The surface of riboflavin kinase (from Dikarya) covered by this nanobody was a patch of strands bordered by loops, some presenting aromatic side chains and others charged ones. Every effect reported here rests on a computed assessment of a modelled interface, so neither structures nor outcomes were measured.

Target sequence: MTPTALEDAQKDSRPPAKLQTEEFRVGRPEVVGPEVPESPFPITLEGKVQRGFGRGGKDLGCPTANLPDESITPMSSVAKTGVYYGYAQVIQPDVPSGLRRADIKVLPMVMSMGWNPFYKNERLTAEIHIMHEFQSDFYGYEMKAIVLGYIRPELDYTSREALIDDIEFDKRVALNCLQRPAYQSYSKDPFFEKVELNGVL

Starting nanobody: QVQLQESGGGLVQPGGSLRLSCAASGSTSGIFGWGWYRQAPGKQRELVAAIARSGSTNYADSVKGRFTISRDNAKNTVYLQMNSLKPEDTAVYYCTAFELNIYLKYWGQGTQVTVSS

The two are predicted to dock like this:
Amino acid sequence: MTPTALEDAQKDSRPPAKLQTEEFRVGRPEVVGPEVPESPFPITLEGKVQRGFGRGGKDLGCPTANLPDESITPMSSVAKTGVYYGYAQVIQPDVPSGLRRADIKVLPMVMSMGWNPFYKNERLTAEIHIMHEFQSDFYGYEMKAIVLGYIRPELDYTSREALIDDIEFDKRVALNCLQRPAYQSYSKDPFFEKVELNGVL
Amino acid sequence: QVQLQESGGGLVQPGGSLRLSCAASGSTSGIFGWGWYRQAPGKQRELVAAIARSGSTNYADSVKGRFTISRDNAKNTVYLQMNSLKPEDTAVYYCTAFELNIYLKYWGQGTQVTVSS
């Protein structure tokens, strides 16, 4: 997989910052994409959660997870920056942790992908927003994700309110899309690890 | 709200130098990084250089060794020193500041740099 192929695919899709963002935001659909996942989806990702460069999920209304570059290599087959949806699971470590049983379930998520200018040679990065209230961050834990579809292109935001509003809308779209039967089944996909129930299973 | 004001652009001969400045005002405490982008006529806007709060820098391959990004925290100002300028460096240069994540960017108005004999 080459970074050049990803770079080339995204150059032509970048909207002008202000005007296209405002036009896109009017009348956004509540459900997007096909009734069943289509190639290249599903795409499986896994890796150790990293800190991002920004202030992250607390200010954006949900926890966020940055995946390392090697973990998002499978996304090269999609060739688009933007917002995706699917399921994610924070993996229970072998050592004692502060994670609750509810924290390690397979949960709905949205994933933002974009070119990060702060890495050498500007790198594609992914940030997952898990739709769950964690009591603390989970940096350094393993995460598994299945990406099932695409919501929207990458937008340049100049308003904090507009970014937060669109993230909230993206989460609603993701939940609506995941309600479709062919998508619901992936929450039980064998790629994910089973969650222990009261010391049984 | 953050406002950015660029200065220092102009006309320069090939091989010359320019120093761009970008002064930031407003609520700057949440800014985690800064960048310079440029856009030539008929081309897409491209990253030129970026500097994180940590001081880590990144440059486009086309400008490495010729351009230097730096920041003066006390003045809330970001600089782009451009040396050995070439005609292909002709563009409008935009300063940016990043808040929250890489998708929330405040932009300056742009400053024209023209490299021509």
């Amino acid at each position: 997989m080459t970074p050049t192929a990803l770079e080339d695919a995204q150059k032509d899709s970048r909207p002008p910052a202000k005007l296209q963002t405002e036009e896109f935001r009017v009348g956004r659909p509540e459900v997007v994409g096909p009734e069943v996942p289509e190639s290249p989806f599903p795409i499986t990702l896994e890796g150790k959660v990293q800190r991002g460069f920004g202030r992250g999920g607390k200010d954006l209304g949900c926890p966020t997870a940055n995946l390392p570059d090697e973990s998002i290599t499978p996304m090269s087959s999609v060739a688009k920056t933007g917002v995706y949806y699917g399921y994610a699971q924070v993996i229970q470590p072998d050592v004692p942790s502060g994670l609750r049983r509810a924290d390690i379930k397979v949960l709905p998520m949205v994933m933002s992908m974009g070119w990060n200018p702060f890495y050498k040679n500007e790198r594609l990065t992914a940030e997952i927003h898990i739709m769950h209230e964690f009591q603390s961050d989970f940096y350094g834990y393993e995460m598994k994700a299945i990406v099932l579809g695409y919501i929207r292109p990458e937008l340049d935001y100049t308003s904090r309110e507009a970014l937060i509003d669109d993230i909230e809308f993206d989460k609603r779209v993701a939940l609506n899309c995941l309600q479709r039967p062919a998508y619901q089944s992936y929450s039980k996909d064998p790629f994910f690890e089973k969650v222990e129930l009261n010391g049984v299973l | 709200q953050v406002q950015l004001q660029e200065s220092g652009g102009g006309l320069v001969q090939p091989g010359g130098s320019l120093r761009l400045s970008c002064a930031a005002s407003g609520s700057t405490s949440g800014i985690f990084g800064w960048g310079w982008y440029r856009q030539a006529p008929g081309k897409q806007r491209e990253l030129v250089a970026a500097i994180a709060r940590s001081g880590s820098t990144n440059y486009a391959d086309s400008v490495k060794g010729r351009f230097t990004i730096s920041r003066d925290n006390a003045k809330n100002t970001v600089y782009l020193q451009m040396n050995s300028l070439k005609p292909e460096d002709t563009a409008v240069y935009y300063c940016t500041a990043f808040e929250l994540n890489i998708y929330l960017k405040y932009w300056g108005q742009g400053t024209q740099v023209t490299v021509s004999s």

Numbering is sequential along each chain, with no antibody scheme, and all mutations were in the binder. In the starting model, binder F32, A50, A52 and F98 gathered around target F53, P117 and F118. Further along CDR3, binder Y103 lay across the target strand at S112 to G114, while binder E99 and K105 formed salt bridges with target R160 and D156, respectively.

The first variant, F98->V/Y106->H, was expected to reduce affinity sharply relative to the start. Phenylalanine had covered target P117 and F118, whereas valine reached only F118. Histidine made fuller contact with target T158 than tyrosine had, but the salt bridge from binder K105 to target D156 disappeared. The losses plausibly outweighed that one new contact.

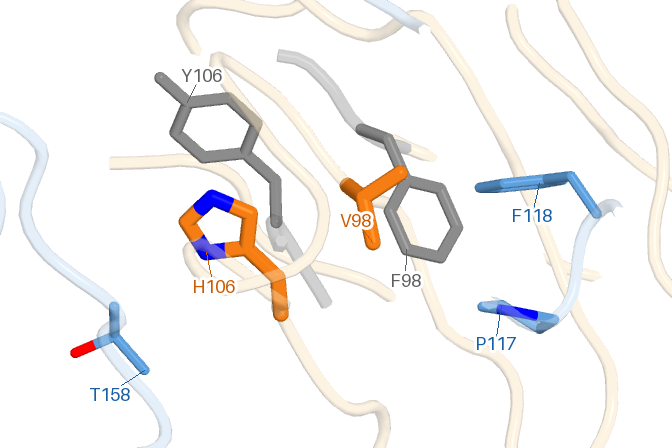
F98->V/Y106->H beside target P117, F118 and T158, with old side chains in gray, new ones in orange and target residues in blue. In every panel, a dashed line is a polar contact in that particular model; only those that persist from model to model count as bonds in the text.

With F98->K/E99->F, predicted binding was much weaker. The variant could not be placed reliably on the kinase, so its contacts were unknown. Putting a charge where a ring had met target P117 and F118 could have hurt, as could removing the acid that paired with target R160.

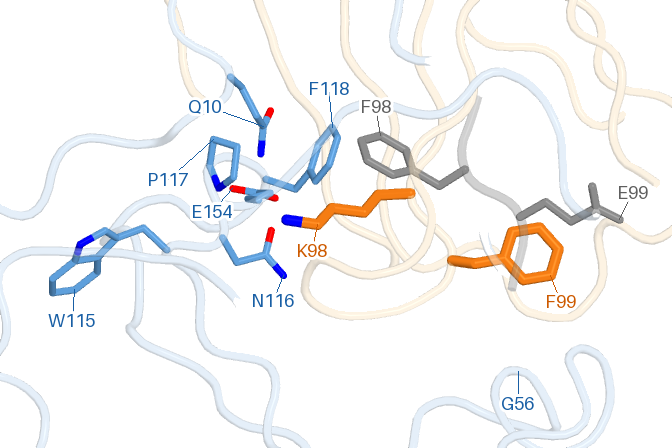
F98->K/E99->F with target W115, N116, P117 and F118.

N101->H/K105->F gave a large predicted loss, again without a trustworthy model of the complex. Binder N101 had only grazed target L60, E127 and L163, while K105 had held target D156 by a salt bridge and Y157 by a backbone hydrogen bond. Phenylalanine could not keep the charge pair, though the histidine may also have contributed.

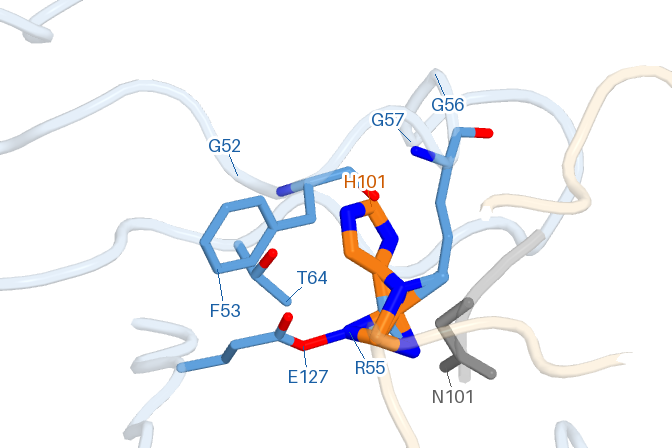
N101->H among target F53, R55, T64 and E127.

I51->P/F98->V/K105->R was expected to be a far weaker binder, and its position on the target was uncertain. Arginine preserved the charge that had faced target D156, but valine again removed the ring at 98. Binder I51 had hardly met target F118, so any harm from proline may have come through the nanobody's own backbone.

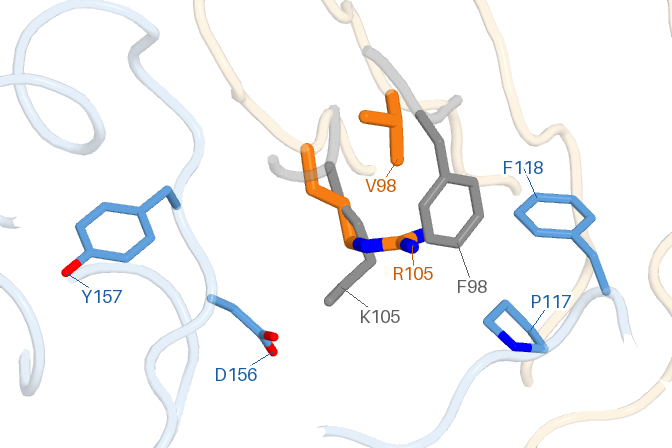
K105->R and F98->V, laid onto the earlier design's pose, with target P117, F118, D156 and Y157.

F32->N/I51->Y was predicted to diminish binding, though less severely. Binder F32 had rested against target F53, G54 and F118, and asparagine kept only the glycine contact. Position 51 stayed peripheral. A few contacts appeared elsewhere, including a hydrogen bond from binder N101 to target E127, while binder Y103 let go of target G114 and E154. Losing contact with two aromatic rings was a likely cost.

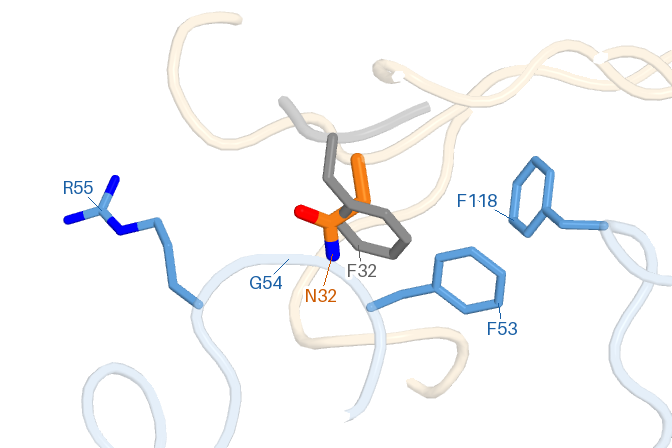
F32->N with target F53, G54, R55 and F118.

For F32->Y/I102->G, the predicted loss was large, and no dependable binding arrangement emerged. Tyrosine added a hydroxyl to the ring that had met target F53 and F118. Glycine deleted the side chain that had touched target G114 and N116, and may also have made CDR3 too flexible.

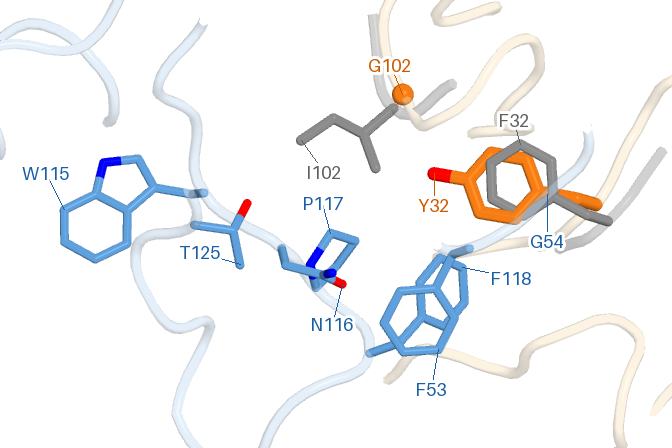
F32->Y/I102->G with target F53, G54, N116, F118 and T125.

F32->V/G33->S was expected to reduce affinity greatly, leaving the start as the running best. No reliable complex was available to inspect. Valine offered less surface than phenylalanine to target F53 and F118, and serine added a side chain where glycine had skimmed F118, possibly in a tight space.

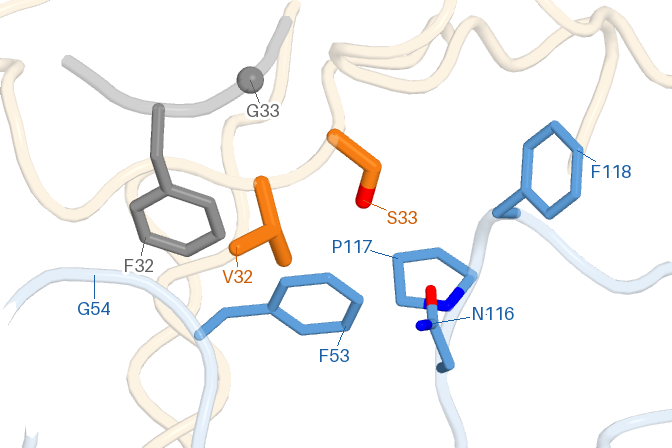
F32->V/G33->S near target F53, G54, P117 and F118.

G30->T/F98->Y/L100->R was predicted to boost binding and became the running best, with all three mutations carried forward. Position 30 made no consistent contact before or after, and tyrosine retained the ring's contacts with target P117 and F118. Binder L100 had touched target D59 and R160 and shared a backbone hydrogen bond with R55, yet arginine only brushed target F53 to R55 in this model.

The nanobody also shifted. Binder A52 gained contact with target F118, binder E99 settled against target R160, and binder N101 hydrogen-bonded to target E127, while some contacts with target N121 and G114 were lost. The gain may have come from this reseating, since the mutated residues' own contacts did not explain it.

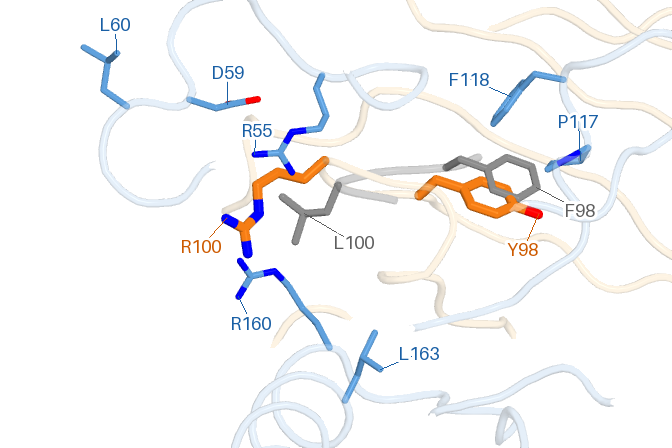
L100->R and F98->Y with target R55, D59, P117, F118 and R160.

On that background, G33->F/Y103->L made predicted binding much weaker. Binder Y103 had covered target S112 to G114 and reached T125 to E127, forming hydrogen bonds with T125 and A126. Leucine kept the first stretch but traded the second for target G82 and E154. The new binder F33 pressed on target F118 while its neighbor F32 lost target F53 and F118, suggesting that one ring had displaced the other.

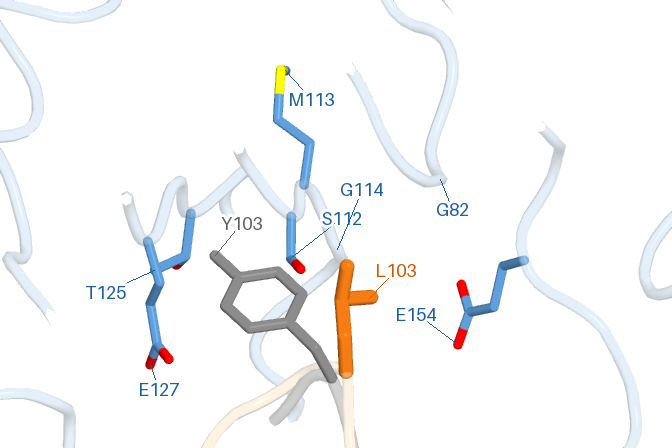
Y103->L with target G82, S112 to G114, T125, E127 and E154.

T30->S/Y103->F was expected to enhance affinity, and both mutations entered the running best. Position 30 still had no stable partner. Phenylalanine gave up the tyrosine's hydrogen bonds but lay on target S112 to G114, T125 and E127, and binder I102 picked up target T125. A buried hydroxyl has to repay the cost of leaving water, so a plain ring may have suited this spot better, although an indirect effect of the serine could not be excluded.

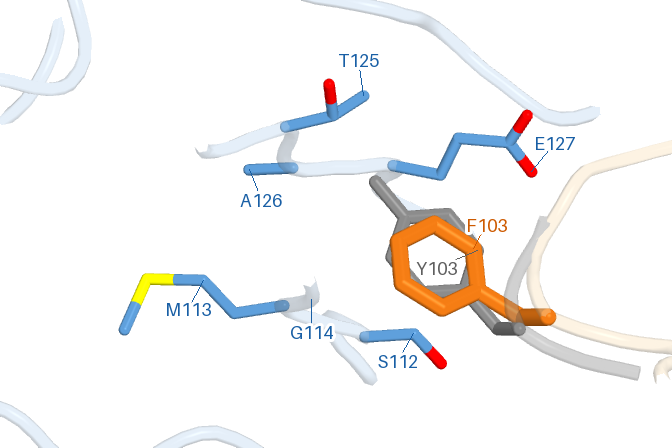
Y103->F against target S112 to G114 and T125 to E127.

E99->S/F103->L brought a large predicted loss against the new running best and could not be positioned with confidence. Serine removed the charge that paired with target R160, and leucine replaced the flat ring on the target strands. Both features had also been removed in earlier losing variants, though never alone.

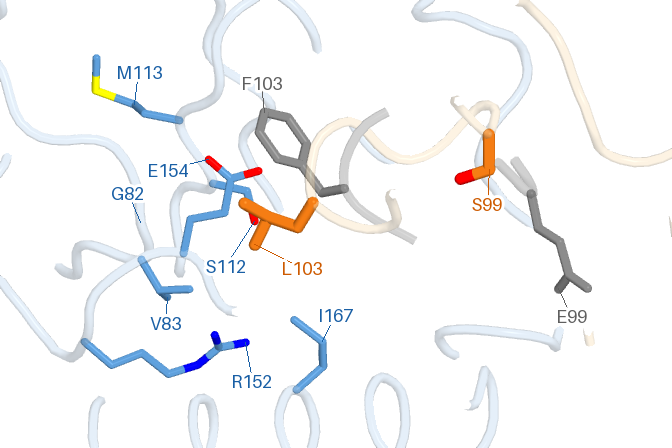
F103->L and E99->S with target G82, S112, M113 and E154.

G33->L/R100->F/I102->V was expected to be a much weaker binder, with no credible geometry for the complex. In the running best, binder R100 now formed a salt bridge with target D59 and a backbone hydrogen bond with R55, despite the like charge of target R160 nearby. Phenylalanine could not supply that bridge. Valine trimmed a side chain that had met target N116, F118 and T125, and leucine may have crowded position 33.

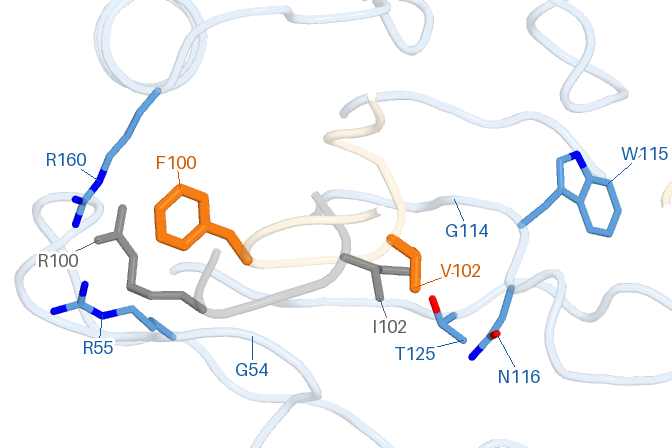
R100->F and I102->V with target R55, N116, T125 and R160.

N58->D/R100->G/K105->R was predicted to diminish binding greatly. Binder N58 had hydrogen-bonded to the backbone of target P117 and Y119, whereas aspartate, lacking the amide donor, simply lay against target K120. Glycine kept the backbone bond to target R55 and added one to G56, but lost the bridge to D59. A new salt bridge from binder R105 to target E154 apparently could not compensate.

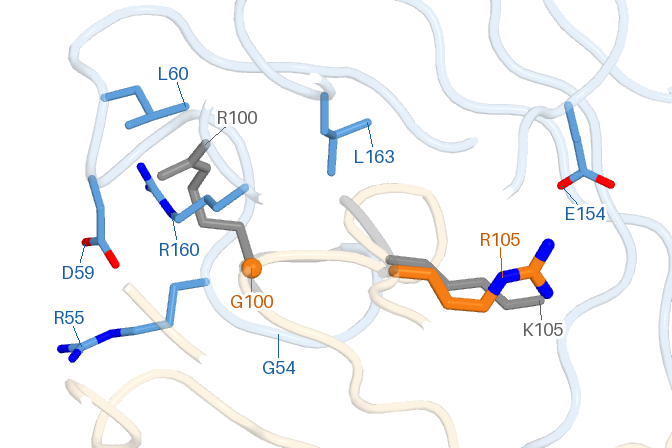
R100->G and K105->R with target R55, D59, E154 and R160.

With A52->Y/F103->Y, predicted binding was far weaker even though hydrogen bonds were added. Binder Y52 kept alanine's contacts with target F53 and F118 and bonded to the F53 backbone. Binder Y103 regained its bonds to target T125 and A126, while binder I102 lost target T125. This agreed with the earlier hint that phenylalanine suited 103, but bulk at 52 may have mattered too, and the contacts did not account for so large a drop.

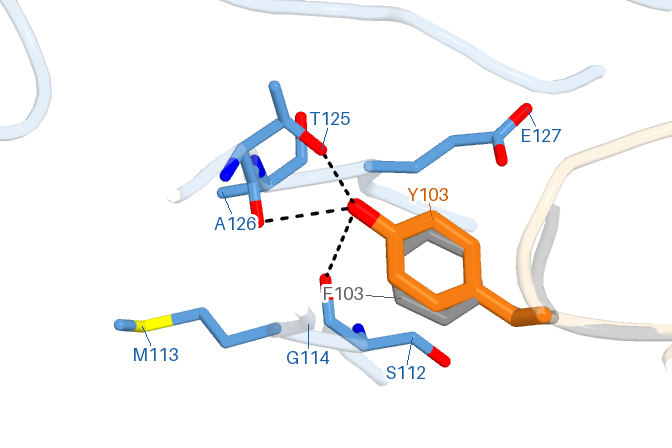
F103->Y with target S112 to G114, T125, A126 and E127.

G33->S/N58->F/R100->V was expected to reduce affinity steeply and yielded no convincing placement. It removed both the amide that had bonded to target P117 and Y119 and the charge that had paired with target D59. It also replaced the glycine at 33, so the cause could have been any of the three.

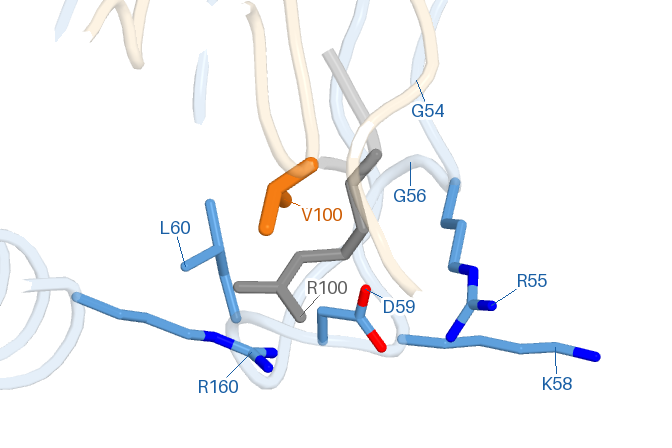
R100->V near target R55, D59, L60 and R160.

F32->V/Y98->F/N101->R produced a large predicted loss. Valine, like asparagine before it, touched only target G54, while phenylalanine at 98 kept target P117 and F118. Arginine lay against target T64 and E127 without the hydrogen bond that asparagine had made. The nanobody moved, gaining a salt bridge from binder K105 to target E154 but losing binder R100's backbone bond to target R55 and its packing against D59. Lost aromatic contact and a disturbed CDR3 were both plausible causes.

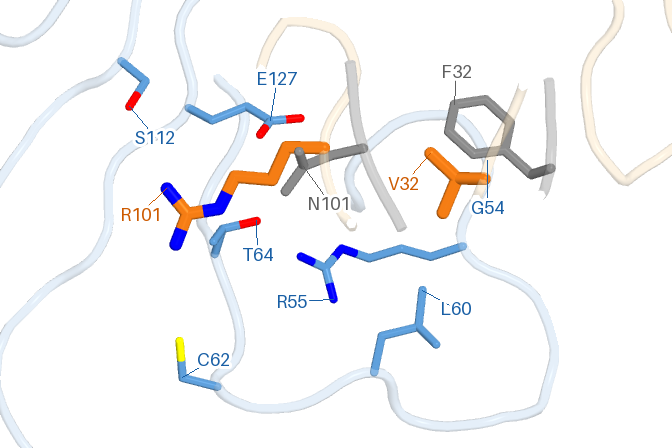
N101->R and F32->V with target G54, R55, T64 and E127.

The best design overall was therefore the T30->S/Y103->F variant, which differed from the start by G30->S/F98->Y/L100->R/Y103->F.

Final nanobody: QVQLQESGGGLVQPGGSLRLSCAASGSTSSIFGWGWYRQAPGKQRELVAAIARSGSTNYADSVKGRFTISRDNAKNTVYLQMNSLKPEDTAVYYCTAYERNIFLKYWGQGTQVTVSS

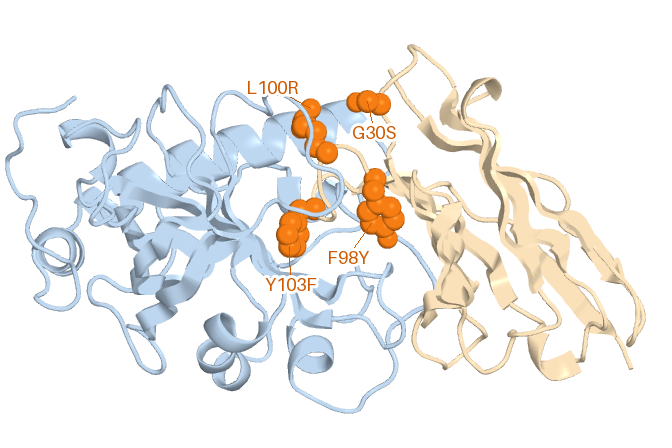
The whole final complex, with the target in pale blue, the binder in pale orange and side chains that differ from the start as orange spheres.

Because every variant combined mutations, the preferences at single positions remained inferences. The predictions favored aromatic cover on two parts of this target: binder F32 and a ring at 98 around target F53, P117 and F118, and phenylalanine at binder 103 on the target strands, supported by isoleucine at 102. Around those they favored matched polar groups on the binder, namely an amide at 58 for the target backbone at P117 and Y119, an acid at 99 for target R160, arginine at 100 for target D59, and asparagine at 101 for target E127.

They also favored keeping glycine at binder 33 and a small residue at 52, while position 30 made no steady contact with the kinase. The changes to avoid, according to the predictions, were replacing the rings at 32, 98 or 103 with nonaromatic side chains and stripping out those polar partners. An extra hydrogen bond or salt bridge was no guarantee of stronger predicted binding when existing contacts were lost along the way.